The binder covers a surface of Ubiquitin-related modifier 1 from Vairimorpha that is built mostly from β-strands and loops, with small contributions from helices. This surface mixes hydrophobic, polar and charged side chains with several glycines. The binder is a nanobody (VHH) of 120 residues, with three variable loops, CDR1 to CDR3, on a supporting framework.

Target sequence: MIVKFSGSSDTTLNNKSYTMHNLKSVRDVFIQIHKDITVEFTNADGSIKDGVLCLLDDSDWELTNCYESDIKNVHTITLINTIHGG

Starting nanobody: QVQLVESGGGLVQPGGSLRLSCAASGFPFHDYLFSWVRQAPGEGFEWVSSIDYDGSTRDGDSAKGRFTTSRDDAKNTLYLQMSNLQPEDTGVYYCATWRRYDGHPSKTSWGQGTQVTVSS

Co-folded model of the target and the binder:
């Protein structure tokens, strides 16, 4: 599984892909992002931050019920920060 | 129902300009935040800009100095004025809207996208 970012204040994130292995849920992916990559998009408990879009294989995660989405066959998760300040 | 319809895309030469529109319906427009995002062929999505309900904007790195985001609450329309377009600006441009929920913004809808092609 690949994770990508856009709209980050750290511009080095906006052009990179991060590989993740053996994660069972969206929540676990978001926990690992916070722990290992950046605190900008997700919280330590695996919740998504305000103003962040989540795409699963370029589809809005809300179509598959957000945190309840089955990621077994998802190849790419993209997080886009679209609200700064707010 | 919340609906967003993007328009104004097309084919333009490098250095050219386009004005994209996002017509909104089904919600009280002035209470909502808006963002432009884009997707180039074979690439992921990129945040372009955002606009708050008071008209304050934030621009992504690729938009700074070239793109201007605005809103017309009387017409329920969001705009993206693009100038000095380059081939790397080619892609499908989407508008997304946000609603505050319990004091926090929450995304509520995407449009279908409008194609922008910059080619000589």
């Amino acid at each position: 599984m690949i994770v990508k970012f856009s709209g980050s204040s750290d511009t080095t994130l906006n052009n990179k892909s991060y590989t993740m292995h053996n994660l069972k849920s969206v929540r676990d992916v978001f926990i690992q992002i916070h722990k290992d990559i950046t605190v900008e998009f997700t919280n330590a408990d695996g919740s998504i931050k305000d103003g962040v879009l989540c795409l699963l294989d370029d589809s809005d995660w809300e179509l598959t019920n957000c945190y309840e989405s089955d990621i077994k066959n998802v190849h790419t998760i993209t997080l886009i920060n679209t609200i700064h300040g707010g | 129902q919340v609906q967003l319809v993007e328009s104004g895309g097309g084919l333009v030469q490098p250095g050219g300009s386009l004005r994209l529109s996002c017509a909104a319906s089904g919600f009280p427009f002035h209470d909502y935040l808006f963002s432009w995002v884009r997707q180039a062929p074979g690439e992921g999505f990129e945040w372009v800009s955002s606009i708050d309900y008071d008209g304050s904007t934030r621009d992504g790195d690729s938009a700074k100095g070239r793109f201007t985001t605005s809103r017309d609450d009387a017409k329920n329309t969001l705009y993206l004025q693009m100038s000095n377009l380059q081939p790397e600006d080619t892609g499908v441009y989407y508008c997304a809207t946000w609603r505050r929920y319990d004091g926090h913004p929450s995304k509520t809808s995407w449009g279908q996208g409008t194609q922008v092609t910059v080619s000589s």

Residues are numbered sequentially along each chain, not by an antibody scheme. All structures and binding changes here are computational predictions, not observations. Each design mutates the parent sequence, meaning the best so far, and is compared with it. The first parent is the starting nanobody, which cannot be placed reliably on the target.

## Design 1

Problem: What follows from mutating S to D at position 35 in CDR1, S to K at position 50 in CDR2 and W to N at position 98 in CDR3?

Solution: The combination is inferior by the score. It adds charges and removes a large aromatic ring, but neither version docks reliably, so no contact or single mutation can be blamed.

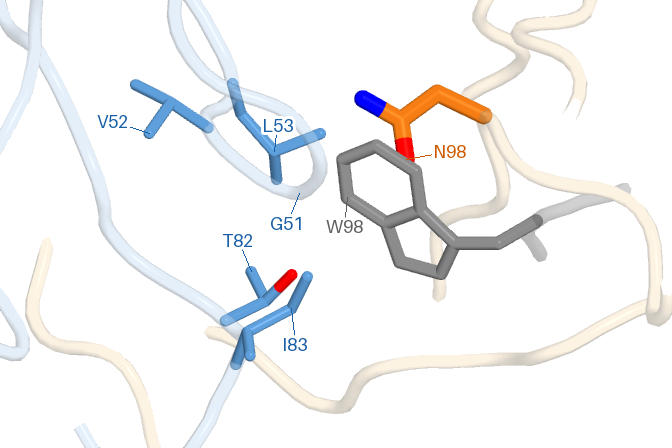
W to N at position 98 near target G51, L53, T82 and I83, with the old side chain gray, the new one orange and target residues blue. In every panel, a dashed line is a polar contact in that particular model; some don't hold up in repeat predictions, and the text doesn't count them.

## Design 2

Problem: How does the nanobody fare with K to A at position 107 in CDR3?

Solution: The mutation is predicted to weaken binding. A long, positive side chain shrinks to a methyl group, though the uncertain placement hides whether an interaction is lost.

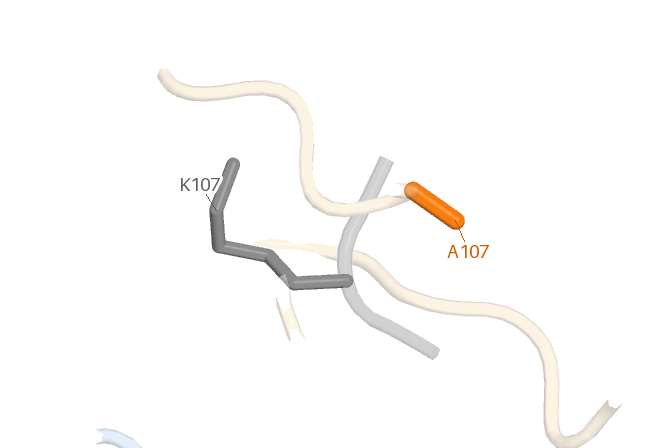
K to A at position 107, with the old binder overlaid on the new pose and no target residue close enough to draw.

## Design 3

Problem: What is the effect of R to Q at position 100 in CDR3?

Solution: This design is expected to be a weaker binder. Glutamine stays polar while giving up the positive charge, but there are no trustworthy contacts to explain the result.

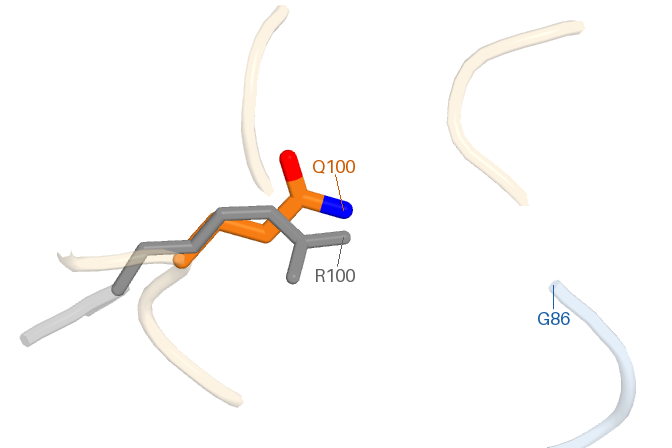
R to Q at position 100, shown with target G86.

## Design 4

Problem: What happens with S to R at position 35?

Solution: Arginine is predicted to be deleterious. It brings much more bulk and a positive charge, and the binding pose remains unresolved.

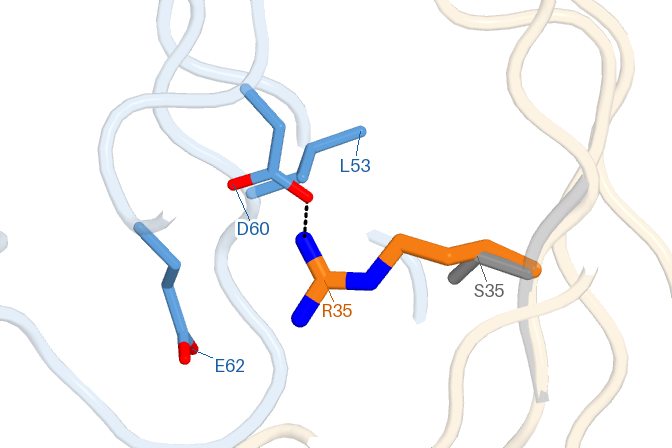
S to R at position 35 near target L53, D60 and E62, with the old binder overlaid on the new pose.

## Design 5

Problem: And how does S to D at position 35 do on its own?

Solution: It is inferior by the score, again without a dependable pose. Since both charges fare worse than serine, the sign of the charge is probably not the issue.

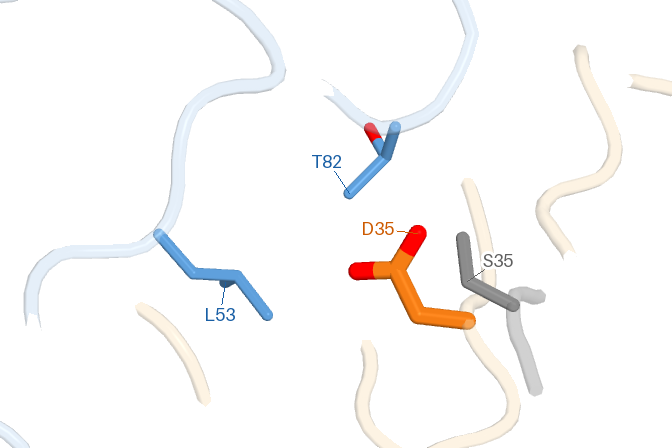
S to D at position 35, beside target L53 and T82.

## Design 6

Problem: How does CDR3 respond to R to Y at position 100, H to I at position 104 and K to I at position 107?

Solution: Together they are predicted to weaken binding. The loop becomes more hydrophobic without finding a definite place on the target, and the individual effects cannot be separated.

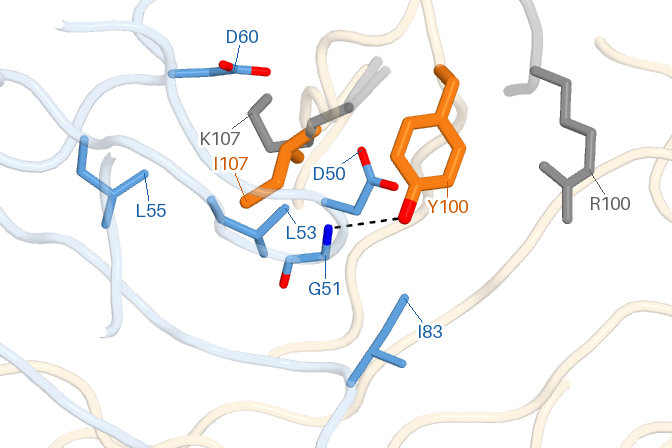
K to I at position 107 and R to Y at position 100 near target D50, L53, D60 and I83, with the old binder overlaid on the new pose.

## Design 7

Problem: What comes of S to W at position 50, R to Q at position 100 and P to E at position 105 in CDR3?

Solution: A weaker binder is expected. The glutamine was already unfavorable alone, and with docking still uncertain, the other mutations cannot be judged.

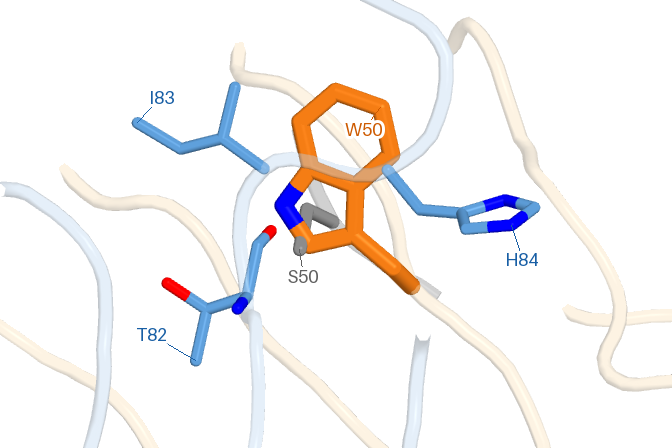
S to W at position 50, near target T82, I83 and H84.

## Design 8

Problem: What about S to N at position 35, with D to S at position 52 and R to E at position 58 in CDR2?

Solution: The set is predicted to be deleterious. One charge is removed and another reversed, but no credible pose shows what matters. The starting nanobody remains the parent sequence.

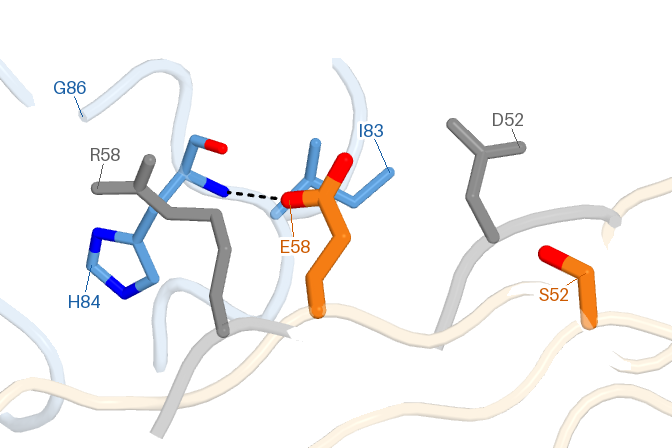
R to E at position 58 and D to S at position 52, with target I83, H84 and G86.

## Design 9

Problem: What does P to Y at position 105 do?

Solution: It is predicted to strengthen binding, and becomes the parent sequence. The nanobody now has a well-defined pose, in which its Y105 rests against target D50 and I83 and makes a backbone hydrogen bond to D50. Tyrosine offers a broad ring and the backbone NH that proline lacks, and both may help. Glutamate also supplied that NH in design 7, though among other mutations and without settling the pose.

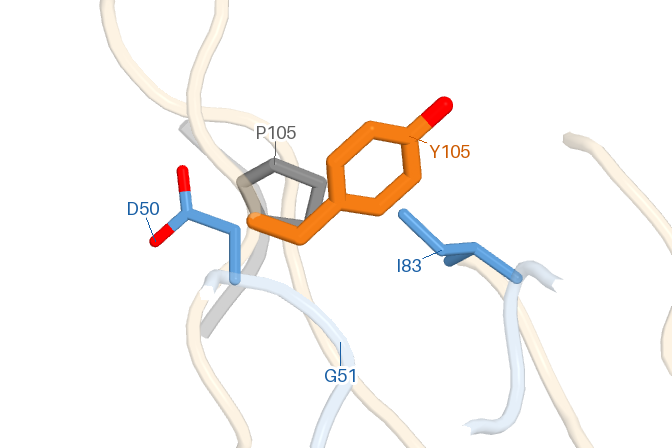
P to Y at position 105, with target D50, G51 and I83.

## Design 10

Problem: With Y105 in the parent sequence, how does S to L at position 35 fare?

Solution: It is far inferior by the score. The parent's S35 sits against target T82, whereas the leucine version has no reliable placement. The larger side chain may not fit there.

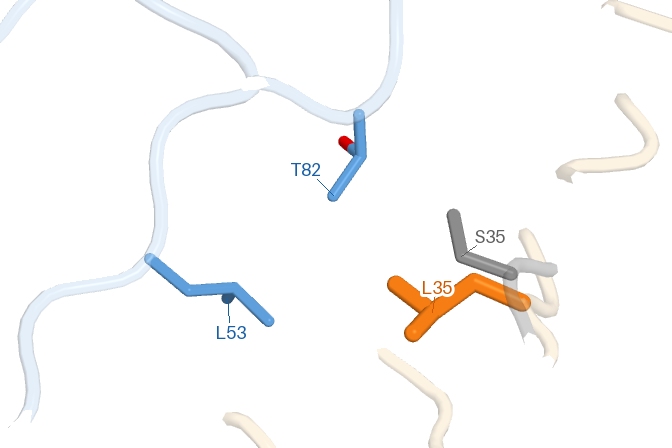
S to L at position 35, near target L53 and T82.

## Design 11

Problem: What is the effect of S to G at position 35?

Solution: Glycine is predicted to weaken binding greatly. The pose that held the serine against target T82 becomes uncertain. Crowding cannot explain this, so the serine side chain may itself support the interface or the nanobody's local shape.

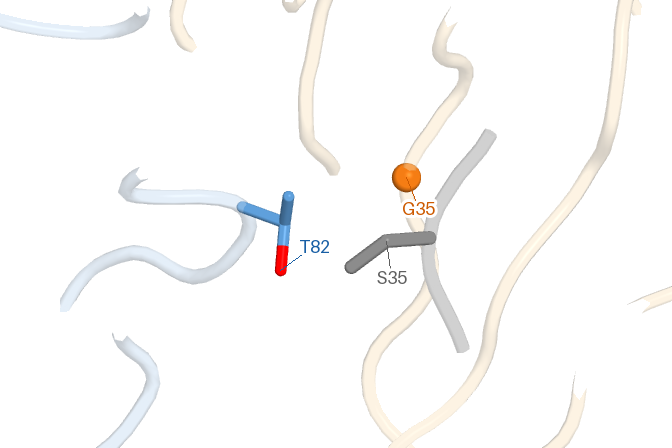
S to G at position 35, beside target T82.

## Design 12

Problem: How does R to T at position 58 compare?

Solution: It is predicted to be neutral, and the parent is kept. Arginine lies against target H84 and G85, while the shorter threonine reaches only H84. Binder R100 gains a salt bridge to target D50, but binder H104 loses its hydrogen bond to that residue. Binder W98 also leaves target T82, and binder Y105 leaves target I83. These changes may roughly cancel.

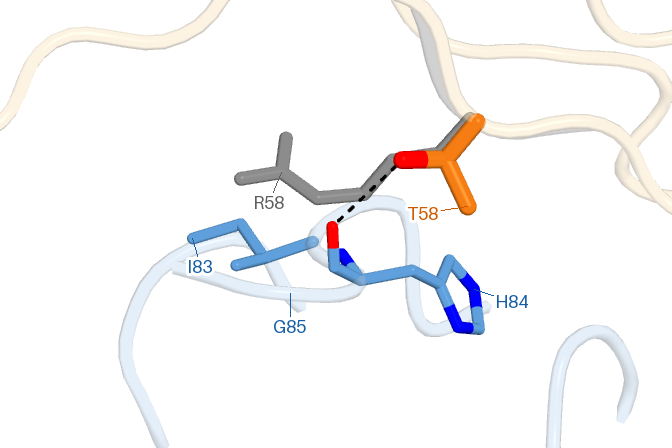
R to T at position 58, with target I83, H84 and G85.

## Design 13

Problem: What follows from S to H at position 35?

Solution: The design is expected to be a much weaker binder. The serine's contact with target T82 gives way to an unresolved pose. Every replacement tried here has been in a poorer design, suggesting that the site suits serine's particular combination of small size and a hydroxyl.

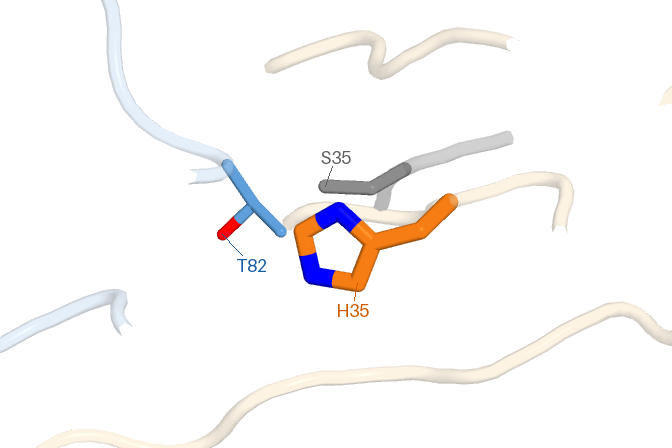
S to H at position 35, next to target T82.

## Design 14

Problem: What does W to Y at position 98 change?

Solution: The design is about equal by the score, so the parent stays. Tyrosine keeps tryptophan's contacts with target G51 and I83 but not T82. Binder R100 forms a salt bridge with target D50, and binder T108 meets target L53. In exchange, binder H104 loses its hydrogen bond to D50, and binder Y105 no longer lies against D50 or I83. The indole ring appears dispensable.

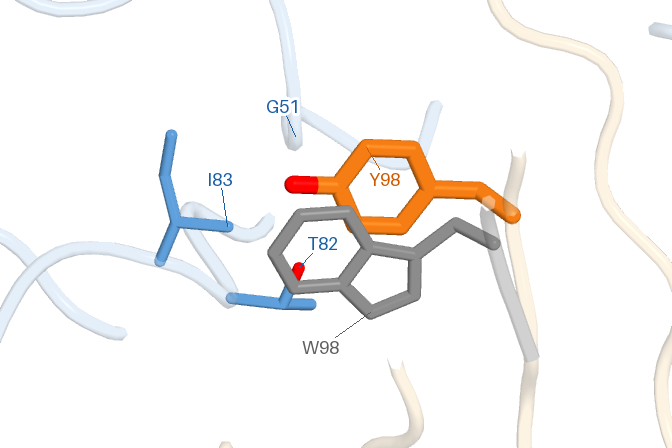
W to Y at position 98, with target G51, T82 and I83.

## Design 15

Problem: What happens with K to E at position 107?

Solution: The mutation is predicted to be strongly deleterious. Lysine leans on target L53 and forms salt bridges with target D60 and E62, while glutamate leaves the nanobody without a dependable pose. Repulsion between like charges is a likely cause. Alanine's earlier result suggests that simply losing the lysine also costs something.

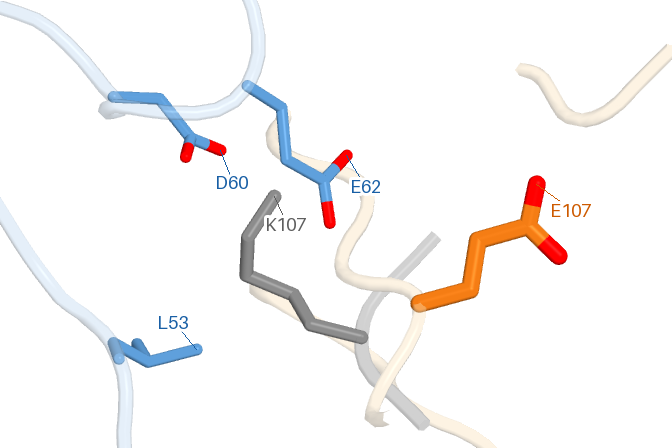
K to E at position 107, near target L53, D60 and E62.

## Design 16

Problem: How does W to L at position 98 fare?

Solution: Leucine is superior by the score and enters the parent sequence. Where tryptophan touched target G51, T82 and I83, leucine touches G51 and L53. Binder T108 now contacts L53, hydrogen bonds to target D60 and makes a backbone hydrogen bond to target E62. Binder K107 gives up L53 and its D60 salt bridge, and binder H104 loses its hydrogen bond to target D50.

A smaller nonpolar side chain may let CDR3 settle more favorably than either aromatic does. The polar asparagine of design 1 was never tested alone.

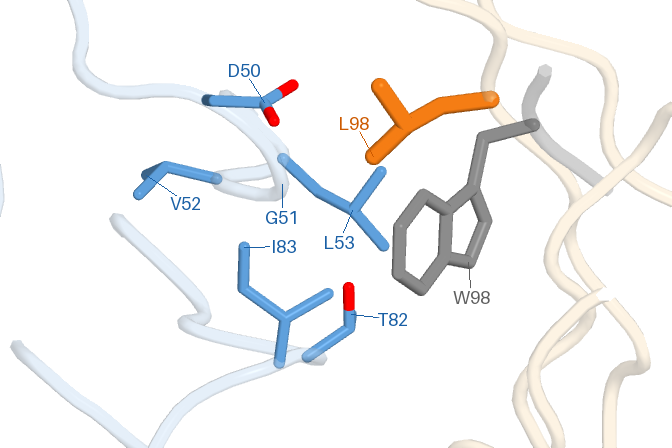
W to L at position 98, with target G51, L53, T82 and I83.

## Design 17

Problem: What comes of R to W at position 58, together with A to L at position 96 and T to H at position 108 in CDR3?

Solution: The combination is predicted to strengthen binding greatly, and becomes the parent sequence. In the preceding parent, binder R58 touches target I83 and G85 and hydrogen bonds to the backbone of target T82 and I83. Tryptophan instead lies against target H84 and G85. Binder L96 only grazes target L53 and T82, much as alanine grazed L53.

Histidine at 108 gives up threonine's hydrogen bonds to target D60 and E62, keeps L53, and adds packing against target G51 and T82 with a hydrogen bond to T82. Binder W47 shifts from T82 to target S6 and H84, binder L98 trades G51 for I83, and binder L33 leaves I83. The new rings plausibly fit this surface more closely, but no single mutation can take the credit.

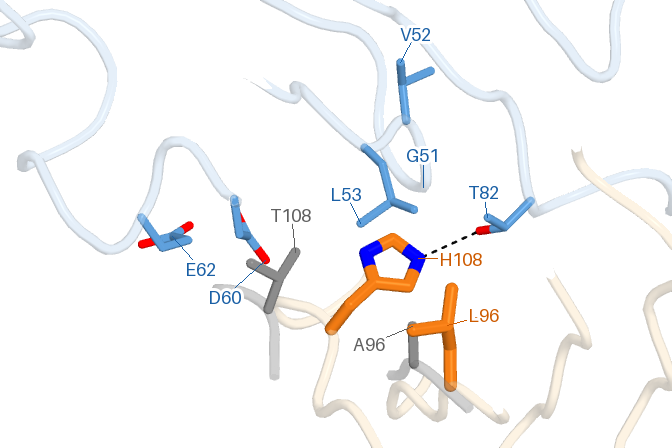
T to H at position 108 and A to L at position 96, with target G51, L53, D60, E62 and T82.

## Design 18

Problem: What is the effect of H to D at position 108?

Solution: Aspartate is far inferior by the score. It makes no lasting target contact, losing histidine's packing against target G51, L53 and T82 and the hydrogen bond to T82. Binder W47, W58 and L98 lose target S6, G85 and I83, respectively. Binder L33, W47 and L98 regain target I83, T82 and G51, evidently without compensating. A short, charged side chain probably suits this partly hydrophobic spot poorly, although this does not show how much histidine gained over threonine.

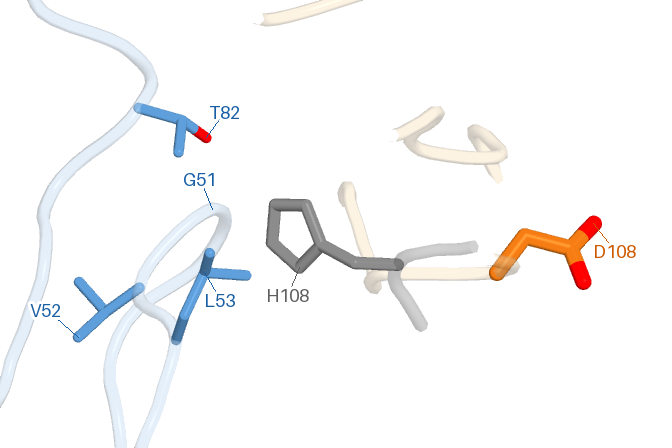
H to D at position 108, with target G51, V52, L53 and T82.

## What the predictions favor

Design 17 is the best overall. It carries W58, L96, L98, Y105 and H108, has a confidently modelled interface, and is expected to be a far stronger binder than the starting nanobody.

Final sequence: QVQLVESGGGLVQPGGSLRLSCAASGFPFHDYLFSWVRQAPGEGFEWVSSIDYDGSTWDGDSAKGRFTTSRDDAKNTLYLQMSNLQPEDTGVYYCLTLRRYDGHYSKHSWGQGTQVTVSS

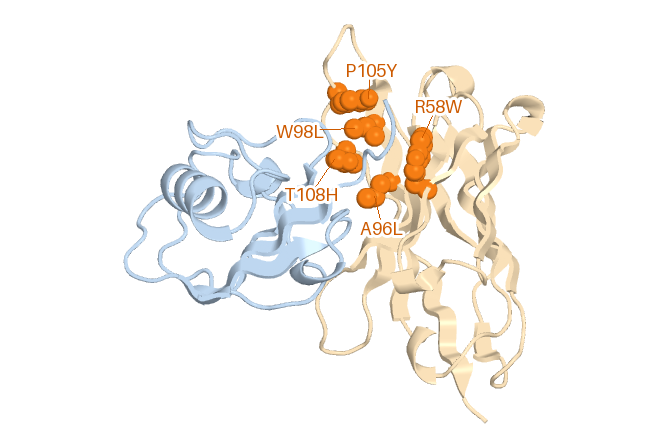
The whole final complex, with the target pale blue, the binder pale orange and the side chains that differ from the start as orange spheres.

The predictions favor rings and nonpolar side chains over the target's G51, L53 and T82 to G85, supported by well-placed polar groups. In CDR3, that means tyrosine at 105 against target D50 and I83, leucine rather than an aromatic at 98, and histidine at 108 to pack and hydrogen bond at target T82. Lysine at 107 supplies a positive partner for target E62. In CDR2, W58 covers target H84 and G85, though its separate benefit is unproven, as is that of L96. Binder S50 hydrogen bonds to the backbone of target T82.

The nanobody's framework, left unmutated, carries the rest of the interface. Its W47 contacts target S6, G7, I80 and H84, and its F45 meets target L55 and D58. Its W110 covers target L53 and L55 and hydrogen bonds to target D60, while its Q39 hydrogen bonds to target D58.

The predictions argue against replacing the binder's serine at 35, removing the positive charge at 107 and, on less certain evidence, removing it at 100. They also argue strongly against an acidic side chain at binder position 107 or 108.